Nanobody mutations against a Cuscuta pectinesterase inhibitor domain

The target was a pectinesterase inhibitor domain-containing protein from Cuscuta sect. Cleistogrammica.

Target sequence: MFLFTICLCIPANVKAADLVSTICSETPNQKFCSDFLKPFNTPGTTLLGLAQKTVESSVTYVRLVYDEVHVREIDTMLKNHELHNSFNKCGLAYTKAVNDLIDIGTALKSGGGGGGYRTVHSLAANAVQEIDTCDKLFTPPNGEPFDFKELAGKARYVCSIVLALANHLIAGKF

Starting nanobody, numbered sequentially: DVQLQESGGGLVQAGGSLRLSCAASGSTSLILAMGWWRQAPGKEREFVARILGGGTTRLADSVKGRFTISIDSAENTLALQMNRLKPEDTAVYYCFAPQPRRYWGQGTQVTVSS

Backbone model:
């Protein structure tokens, strides 16, 4: 019989208030992560429940950044061929990242048992990698437009949160 | 969390103009998009307009050419400029931010008289 399902409500262990802190310590921006997760971390929330709600929100969040990629691809088509090509390739990367997040949501609805959490982790890792791939597509002299880089950074933070949740789902740390 | 507060509603004659504002506070760094929805008596809430952080806008077909959505230079204030108002624009207008969860303002009444 394992005690790990009791969420470490044992007084001297991981405190119930630390679920968000524990997840977010593994992400590149703890404040962003904490603010993103808090609306979903209501009393009685399990790690799986938090992950399910978070992934649902993450799909929509990253899709909004994808919409911006698409607009910038169009806007640069006749104005800056280098940026146009970069945004075009970013569109492919963001499509894959969004699809990865959708697939995670589907896998989590099945309860995530058995090998399902390893699949969730692989999809989350790939989503982070796809966002990174986009950032690397911008070369001098233009580089990545600063206002887009800020949006892409938020997409990366969101995917990193999902990855951190997946790490804990695999490990069984509740 | 994010808090949204609308202002600027009121009574206006058909053909007139009105400007709505929405102030956002709290965890506003999370917001990628803000917009406006409206609900007429006895009807479901319907989309009016949205603006993304990059400035890209989308408007419902029923308001294109009449309404303009913008963000104040202060970054935390959304505006909806409504021109050539029609009686069918009468509704409660809600400020909306979709992420990380759905945030709604309390609504502001717009009434367009014939």
């Amino acid at each position: 019989m394992f005690l790990f399902t009791i969420c470490l409500c044992i007084p001297a262990n991981v405190k119930a208030a630390d679920l968000v802190s524990t997840i977010c310590s593994e992400t590149p921006n703890q404040k962003f992560c904490s603010d993103f997760l808090k609306p979903f971390n209501t009393p009685g929330t399990t790690l799986l429940g938090l992950a399910q709600k978070t992934v649902e929100s993450s799909v929509t969040y990253v899709r909004l950044v994808y919409d911006e990629v698409h607009v910038r691809e169009i806007d640069t088509m006749l104005k800056n061929h280098e940026l146009h090509n970069s945004f075009n390739k970013c569109g492919l990367a963001y499509t894959k990242a969004v699809n990865d997040l959708i697939d995670i949501g589907t896998a989590l609805k099945s309860g995530g048992g058995g090998g399902g959490y390893r699949t969730v982790h692989s999809l989350a890792a790939n989503a982070v990698q796809e966002i990174d791939t986009c950032d690397k597509l911008f070369t001098p002299p233009n580089g990545e437009p600063f206002d887009f880089k800020e949006l892409a950074g938020k997409a990366r933070y969101v995917c990193s949160i999902v990855l951190a949740l997946a790490n804990h789902l695999i490990a069984g740390k509740f | 969390d994010v808090q949204l507060q609308e202002s600027g509603g009121g009574l206006v004659q058909a053909g007139g103009s009105l400007r709505l504002s929405c102030a956002a506070s709290g965890s506003t760094s999370l917001i990628l998009a803000m917009g406006w929805w409206r609900q007429a008596p006895g009807k479901e809430r319907e989309f009016v307009a949205r603006i993304l952080g990059g400035g890209t806008t989308r408007l419902a077909d029923s308001v294109k050419g009449r309404f303009t959505i913008s963000i104040d230079s202060a970054e935390n204030t959304l505006a909806l400029q409504m021109n050539r108002l029609k009686p069918e624009d009468t509704a409660v207008y809600y400020c909306f931010a979709p992420q990380p969860r759905r945030y709604w303002g309390q609504g502001t009444q717009v009434t367009v008289s014939s």

All structures and outcomes here were computed, and none was checked by experiment.

The first mutant was L32R, in the nanobody's CDR1. The starting sequence had no reliable pose, so the leucine had no contacts to assign. The prediction for L32R: probably a worse binder. The mutant had no reliable pose either, which left the drop without a structural explanation.

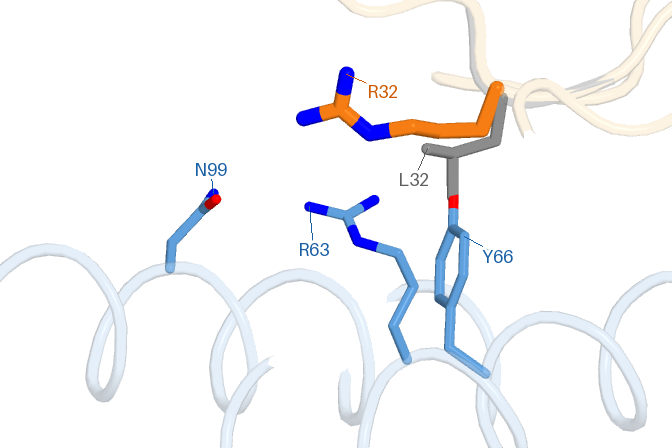
L32R near target R63, Y66 and N99, with the old binder laid onto the new pose (old side chain gray, new one orange, target residues blue). In every panel, a dashed line is a polar contact in that particular model; only those that persist from model to model count as bonds in the text.

Next came R102E, a charge reversal in CDR3, again with no known contacts for the old residue. As a result of R102E, predicted affinity was gained, and this became the parent sequence. The nanobody now docked in a defined way, yet E102 made no consistent contact with the target. The effect may have been indirect, through loop shape or overall charge.

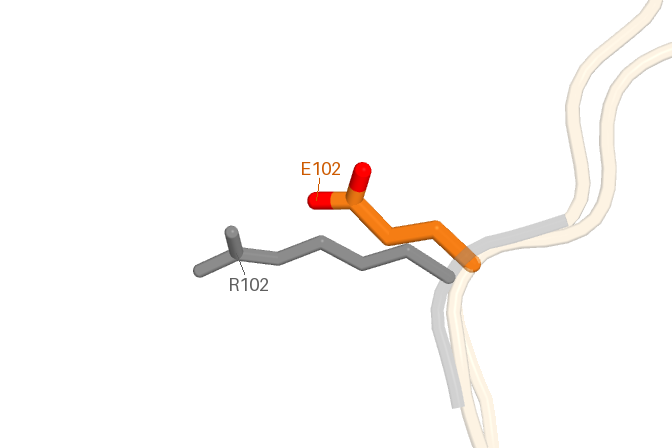
R102E, with no target residue close enough to be drawn.

L32W enlarged a CDR1 leucine that now sat against target Y61, L64, V65 and L151. Binding was modelled for L32W, which hurt it badly. The complex lost its defined arrangement, perhaps because this hydrophobic patch suited the shape of leucine and could not take an indole.

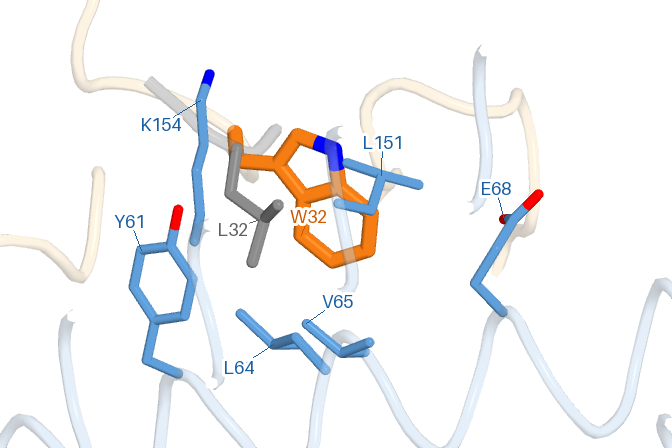
L32W with target Y61, L64, V65 and L151.

P100L replaced a CDR3 proline that lay against target F36 and F40 and hydrogen-bonded to target S57 through its backbone. The call on P100L: probably a weaker binder. No trustworthy pose emerged. Proline restricts the backbone and stacks well on aromatic rings, and leucine may have given up both advantages.

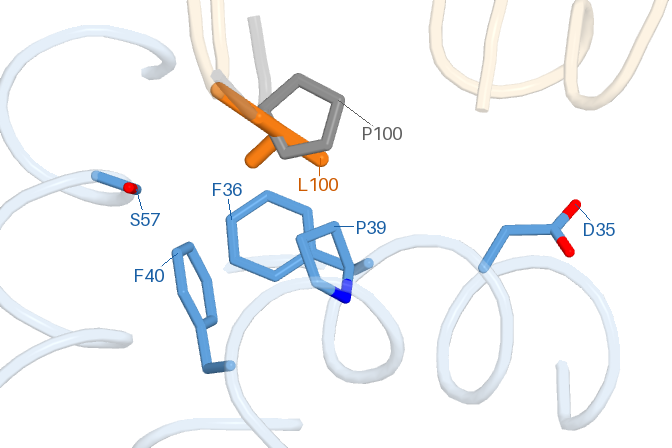
P100L with target F36, F40 and S57.

P100K put a long, charged side chain at the same spot beside target F36 and F40. With this mutation, a great deal of predicted affinity was lost. The docking became uncertain, plausibly because a flexible lysine was a poor substitute for a rigid ring on a greasy surface.

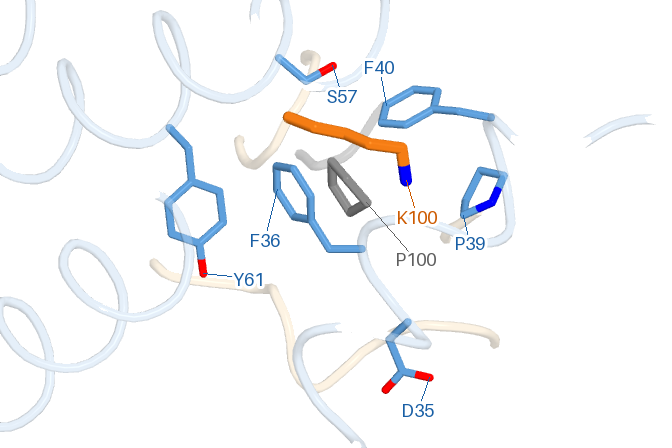
P100K with target F36, F40 and S57.

Q99Y changed the neighboring CDR3 glutamine, which hydrogen-bonded to target S57 and touched T60 and Y61. When binding was computed, Q99Y hurt it severely. The nanobody could not be placed with confidence. A stiff, bulky tyrosine may have been unable to reproduce the glutamine's hydrogen bond in that space.

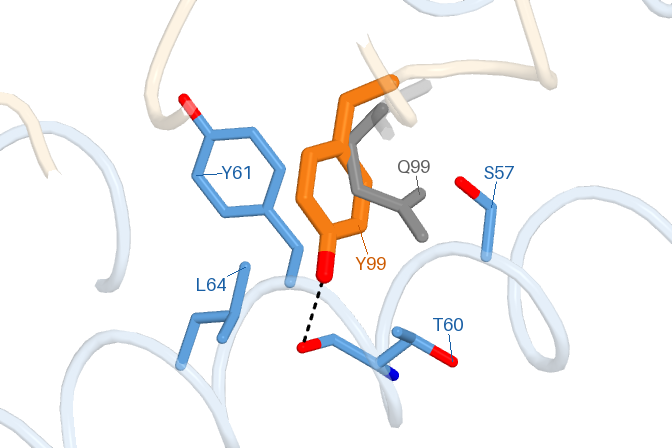
Q99Y with target S57, T60 and Y61.

T56S removed a methyl group from a CDR2 threonine that hydrogen-bonded to target E68 and touched V71. The prediction for T56S: probably a neutral change, so the parent sequence kept threonine. Serine held the bond to E68 but lost the V71 contact, suggesting that the hydroxyl mattered more than the methyl.

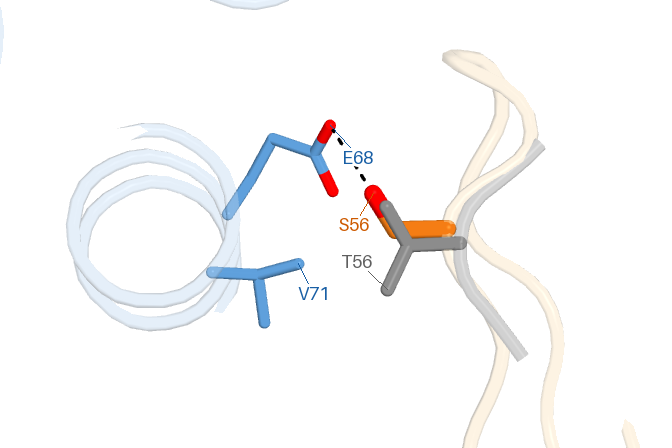
T56S with target E68 and V71.

S27H altered a CDR1 serine resting against target D35. As a result of S27H, modelled affinity fell, and the pose became unreliable. The imidazole may have been too large there, though one lost contact did little to explain the result.

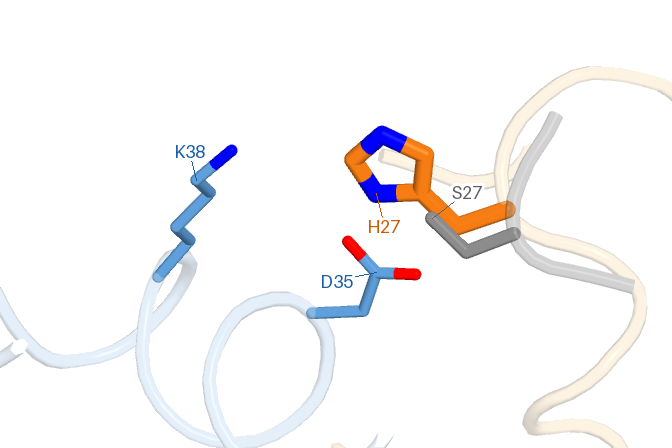
S27H with target D35 and K38.

L32F returned to the CDR1 leucine nestled against target Y61, L64, V65 and L151. Binding was modelled for L32F, which weakened it greatly. As with tryptophan, no dependable pose remained, so hydrophobicity alone seemed insufficient without leucine's shape.

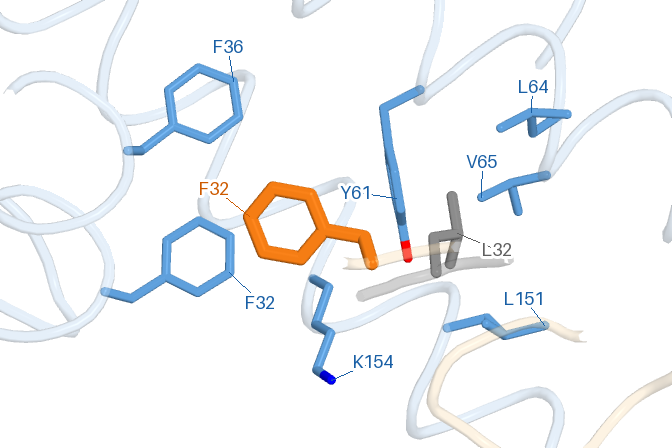
L32F with target Y61, L64, V65 and L151.

L52W swapped a CDR2 leucine that leaned on target E68. The call on L52W: probably a much worse binder. The model no longer settled on a binding mode. The leucine probably fitted closely against the target helix, in a way the broad indole could not.

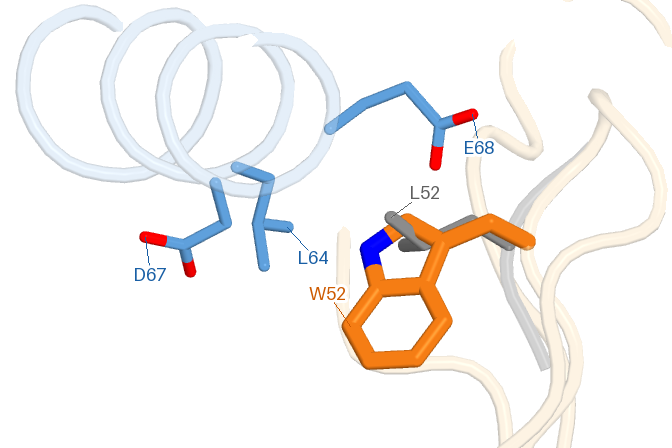
L52W with target L64, D67 and E68.

R101E reversed the charge of a CDR3 arginine that lay against target P39. With R101E, predicted affinity was lost, along with a defined pose. Glutamate offers less chain to lay against a proline, and it may have been unwelcome on a face already carrying several acidic residues.

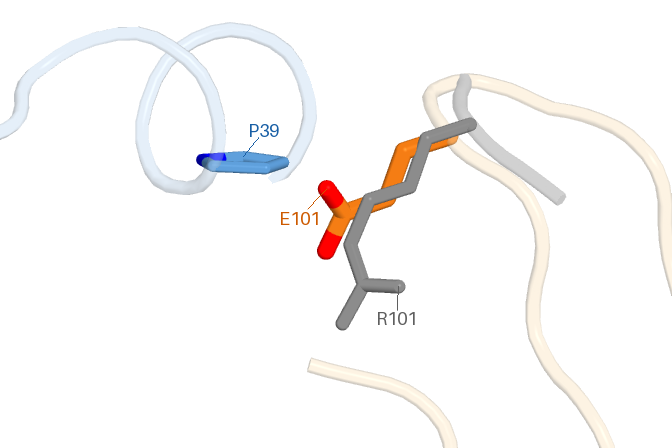
R101E with target P39.

P100W put the largest side chain in place of the CDR3 proline that touched target F36 and F40 and bonded to S57. In the binding calculation, P100W hurt. The placement was again uncertain, suggesting that extra aromatic surface could not make up for proline's compact, rigid ring.

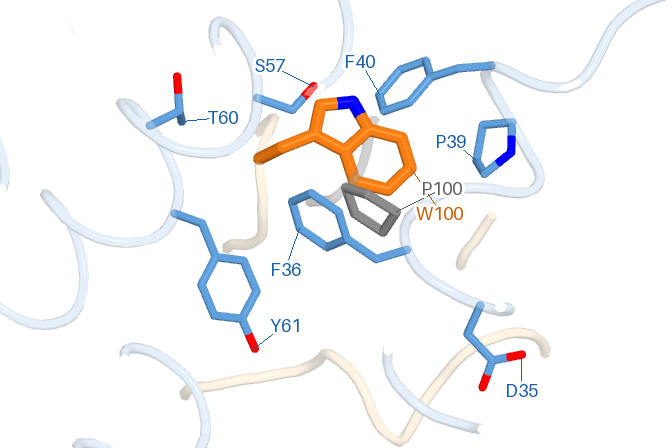
P100W with target F36, P39, F40 and S57.

P98F changed another CDR3 proline, one that only grazed target L64. The prediction for P98F: probably a much better binder. It became the parent sequence, carrying R102E along. F98 packed against target S57, T60 and Y61, and the whole nanobody shifted. Nanobody L32 picked up target F32 and F36, while nanobody L52 reached target L151.

In exchange, nanobody S27 left target D35, and the backbone hydrogen bonds from nanobody S29 to target K154 and from nanobody L30 to target Y61 disappeared. The phenyl ring probably filled underused space, and the new packing apparently outweighed those losses.

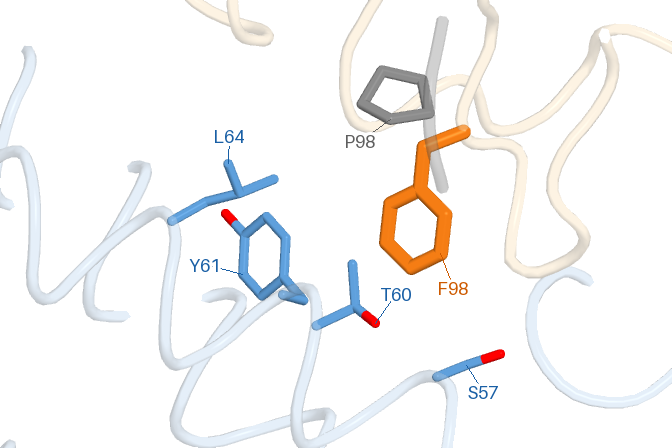
P98F with target S57, T60, Y61 and L64.

P100F made the same substitution two residues along, where proline still touched target F36 and F40 and bonded to S57. As a result of P100F, computed affinity dropped sharply, and no clear pose survived. Unlike P98, this proline was already well engaged, so there was probably more to lose by replacing it.

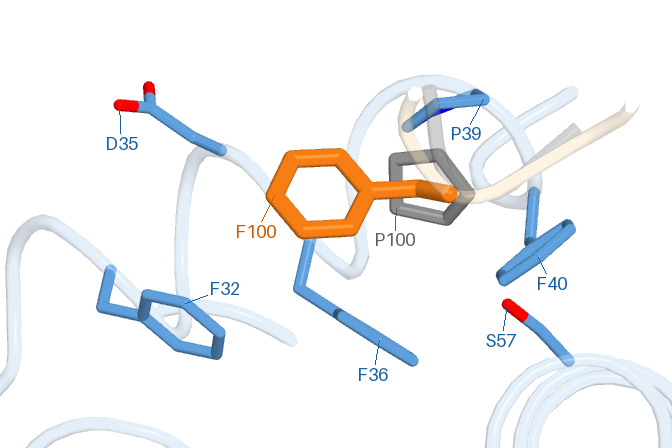
P100F with target F36, P39, F40 and S57.

L52P replaced the CDR2 leucine, by now in contact with target L64, E68 and L151. Binding was modelled for L52P, which damaged it heavily. The docking became unreliable. Proline has less reach and may have distorted the loop, and together with L52W this pointed to a need for leucine's particular fit.

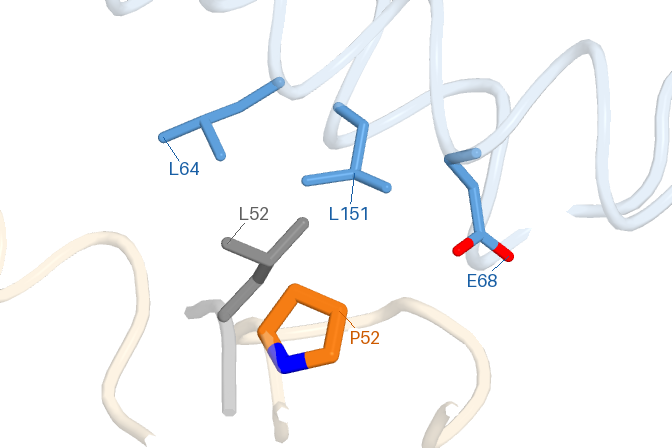
L52P with target L64, E68 and L151.

L32I moved a single methyl branch on the CDR1 leucine, which now packed against target F32, F36 and Y61. The call on L32I: probably a far worse binder. Even this isomer left no convincing pose. Branching next to the backbone may have spoiled the fit or the loop conformation, again implicating shape.

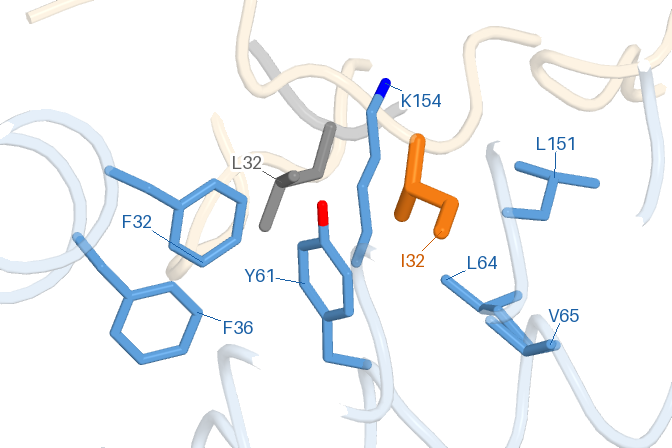
L32I with target F32, F36 and Y61.

P100H placed an imidazole where the CDR3 proline met target F36, F40 and S57. With P100H, predicted affinity was lost, although the pose held. H100 kept the backbone bond to target S57 and touched P39 and F40, but not F36, and nanobody R101 lost its contact with target P39. The backbone bond alone thus seemed insufficient without proline's packing.

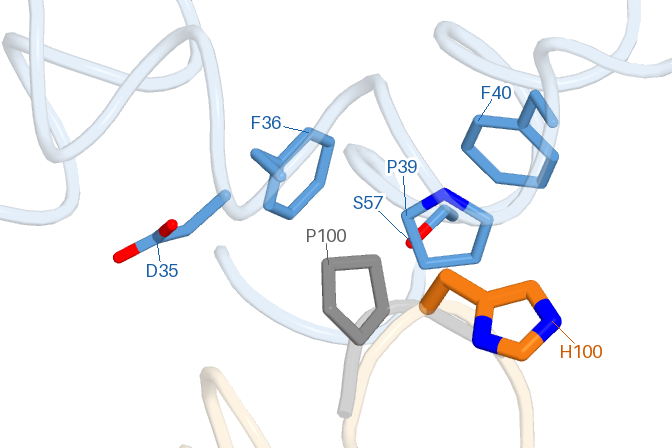
P100H with target F36, P39, F40 and S57.

T56S was then made in the parent sequence containing F98, where the CDR2 threonine simply rested against target E68. Binding was modelled for T56S, which this time helped, and the mutation was kept. S56 stayed against E68 and added a hydrogen bond to target R72, while nanobody R58 gained packing on target D67 and V71. In the shifted pose, dropping the methyl may have let CDR2 settle closer, so a neutral mutation was worth revisiting once the pose had moved.

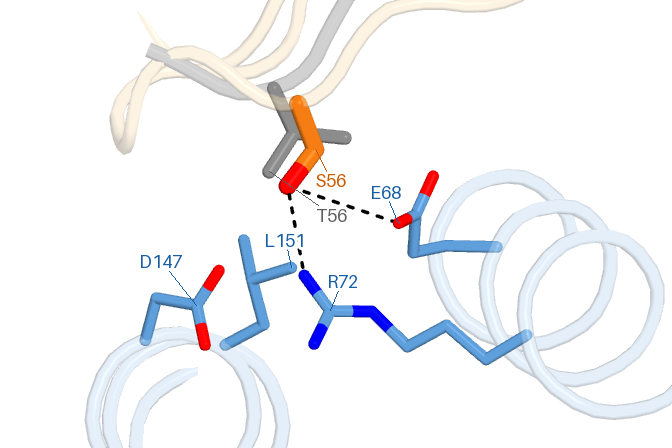
T56S with target E68 and R72.

That mutant was the best overall. It combined R102E, P98F and T56S, had a confidently modelled interface, and was predicted to bind far better than the starting nanobody.

Final sequence: DVQLQESGGGLVQAGGSLRLSCAASGSTSLILAMGWWRQAPGKEREFVARILGGGSTRLADSVKGRFTISIDSAENTLALQMNRLKPEDTAVYYCFAFQPREYWGQGTQVTVSS

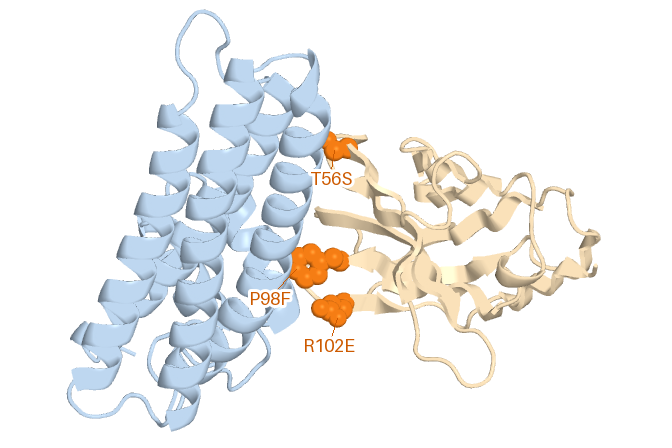
The final complex, with the target pale blue, the nanobody pale orange and the side chains that differ from the start as orange spheres.

On this helical face, the predictions favored closely fitted hydrophobic side chains over the target's aromatic residues. Nanobody L30 covered target F32, D35 and F36, and nanobody L32 covered target F32, F36 and Y61. Position 98 favored phenylalanine against target S57, T60 and Y61. Position 100 favored proline, which packed on target F36, P39 and F40 and bonded to S57 through its backbone. Beside it, nanobody R101 lay on target P39 and F40 and hydrogen-bonded to the P39 backbone.

The more polar end of the site was matched by positive charge and a small hydroxyl. Nanobody R50 formed salt bridges with target D67 and E68, and nanobody R58 formed one with D67, though neither arginine was mutated to test its worth. Position 52 favored leucine against target E68 and L151, and position 56 favored serine reaching target R72. Off the interface, glutamate was preferred to arginine at 102.

The predictions argued against every replacement tried for nanobody L32, L52 and P100, and against histidine at 27, tyrosine at 99 and glutamate at 101. Added bulk was favored only at 98, where the original residue had made almost no contact.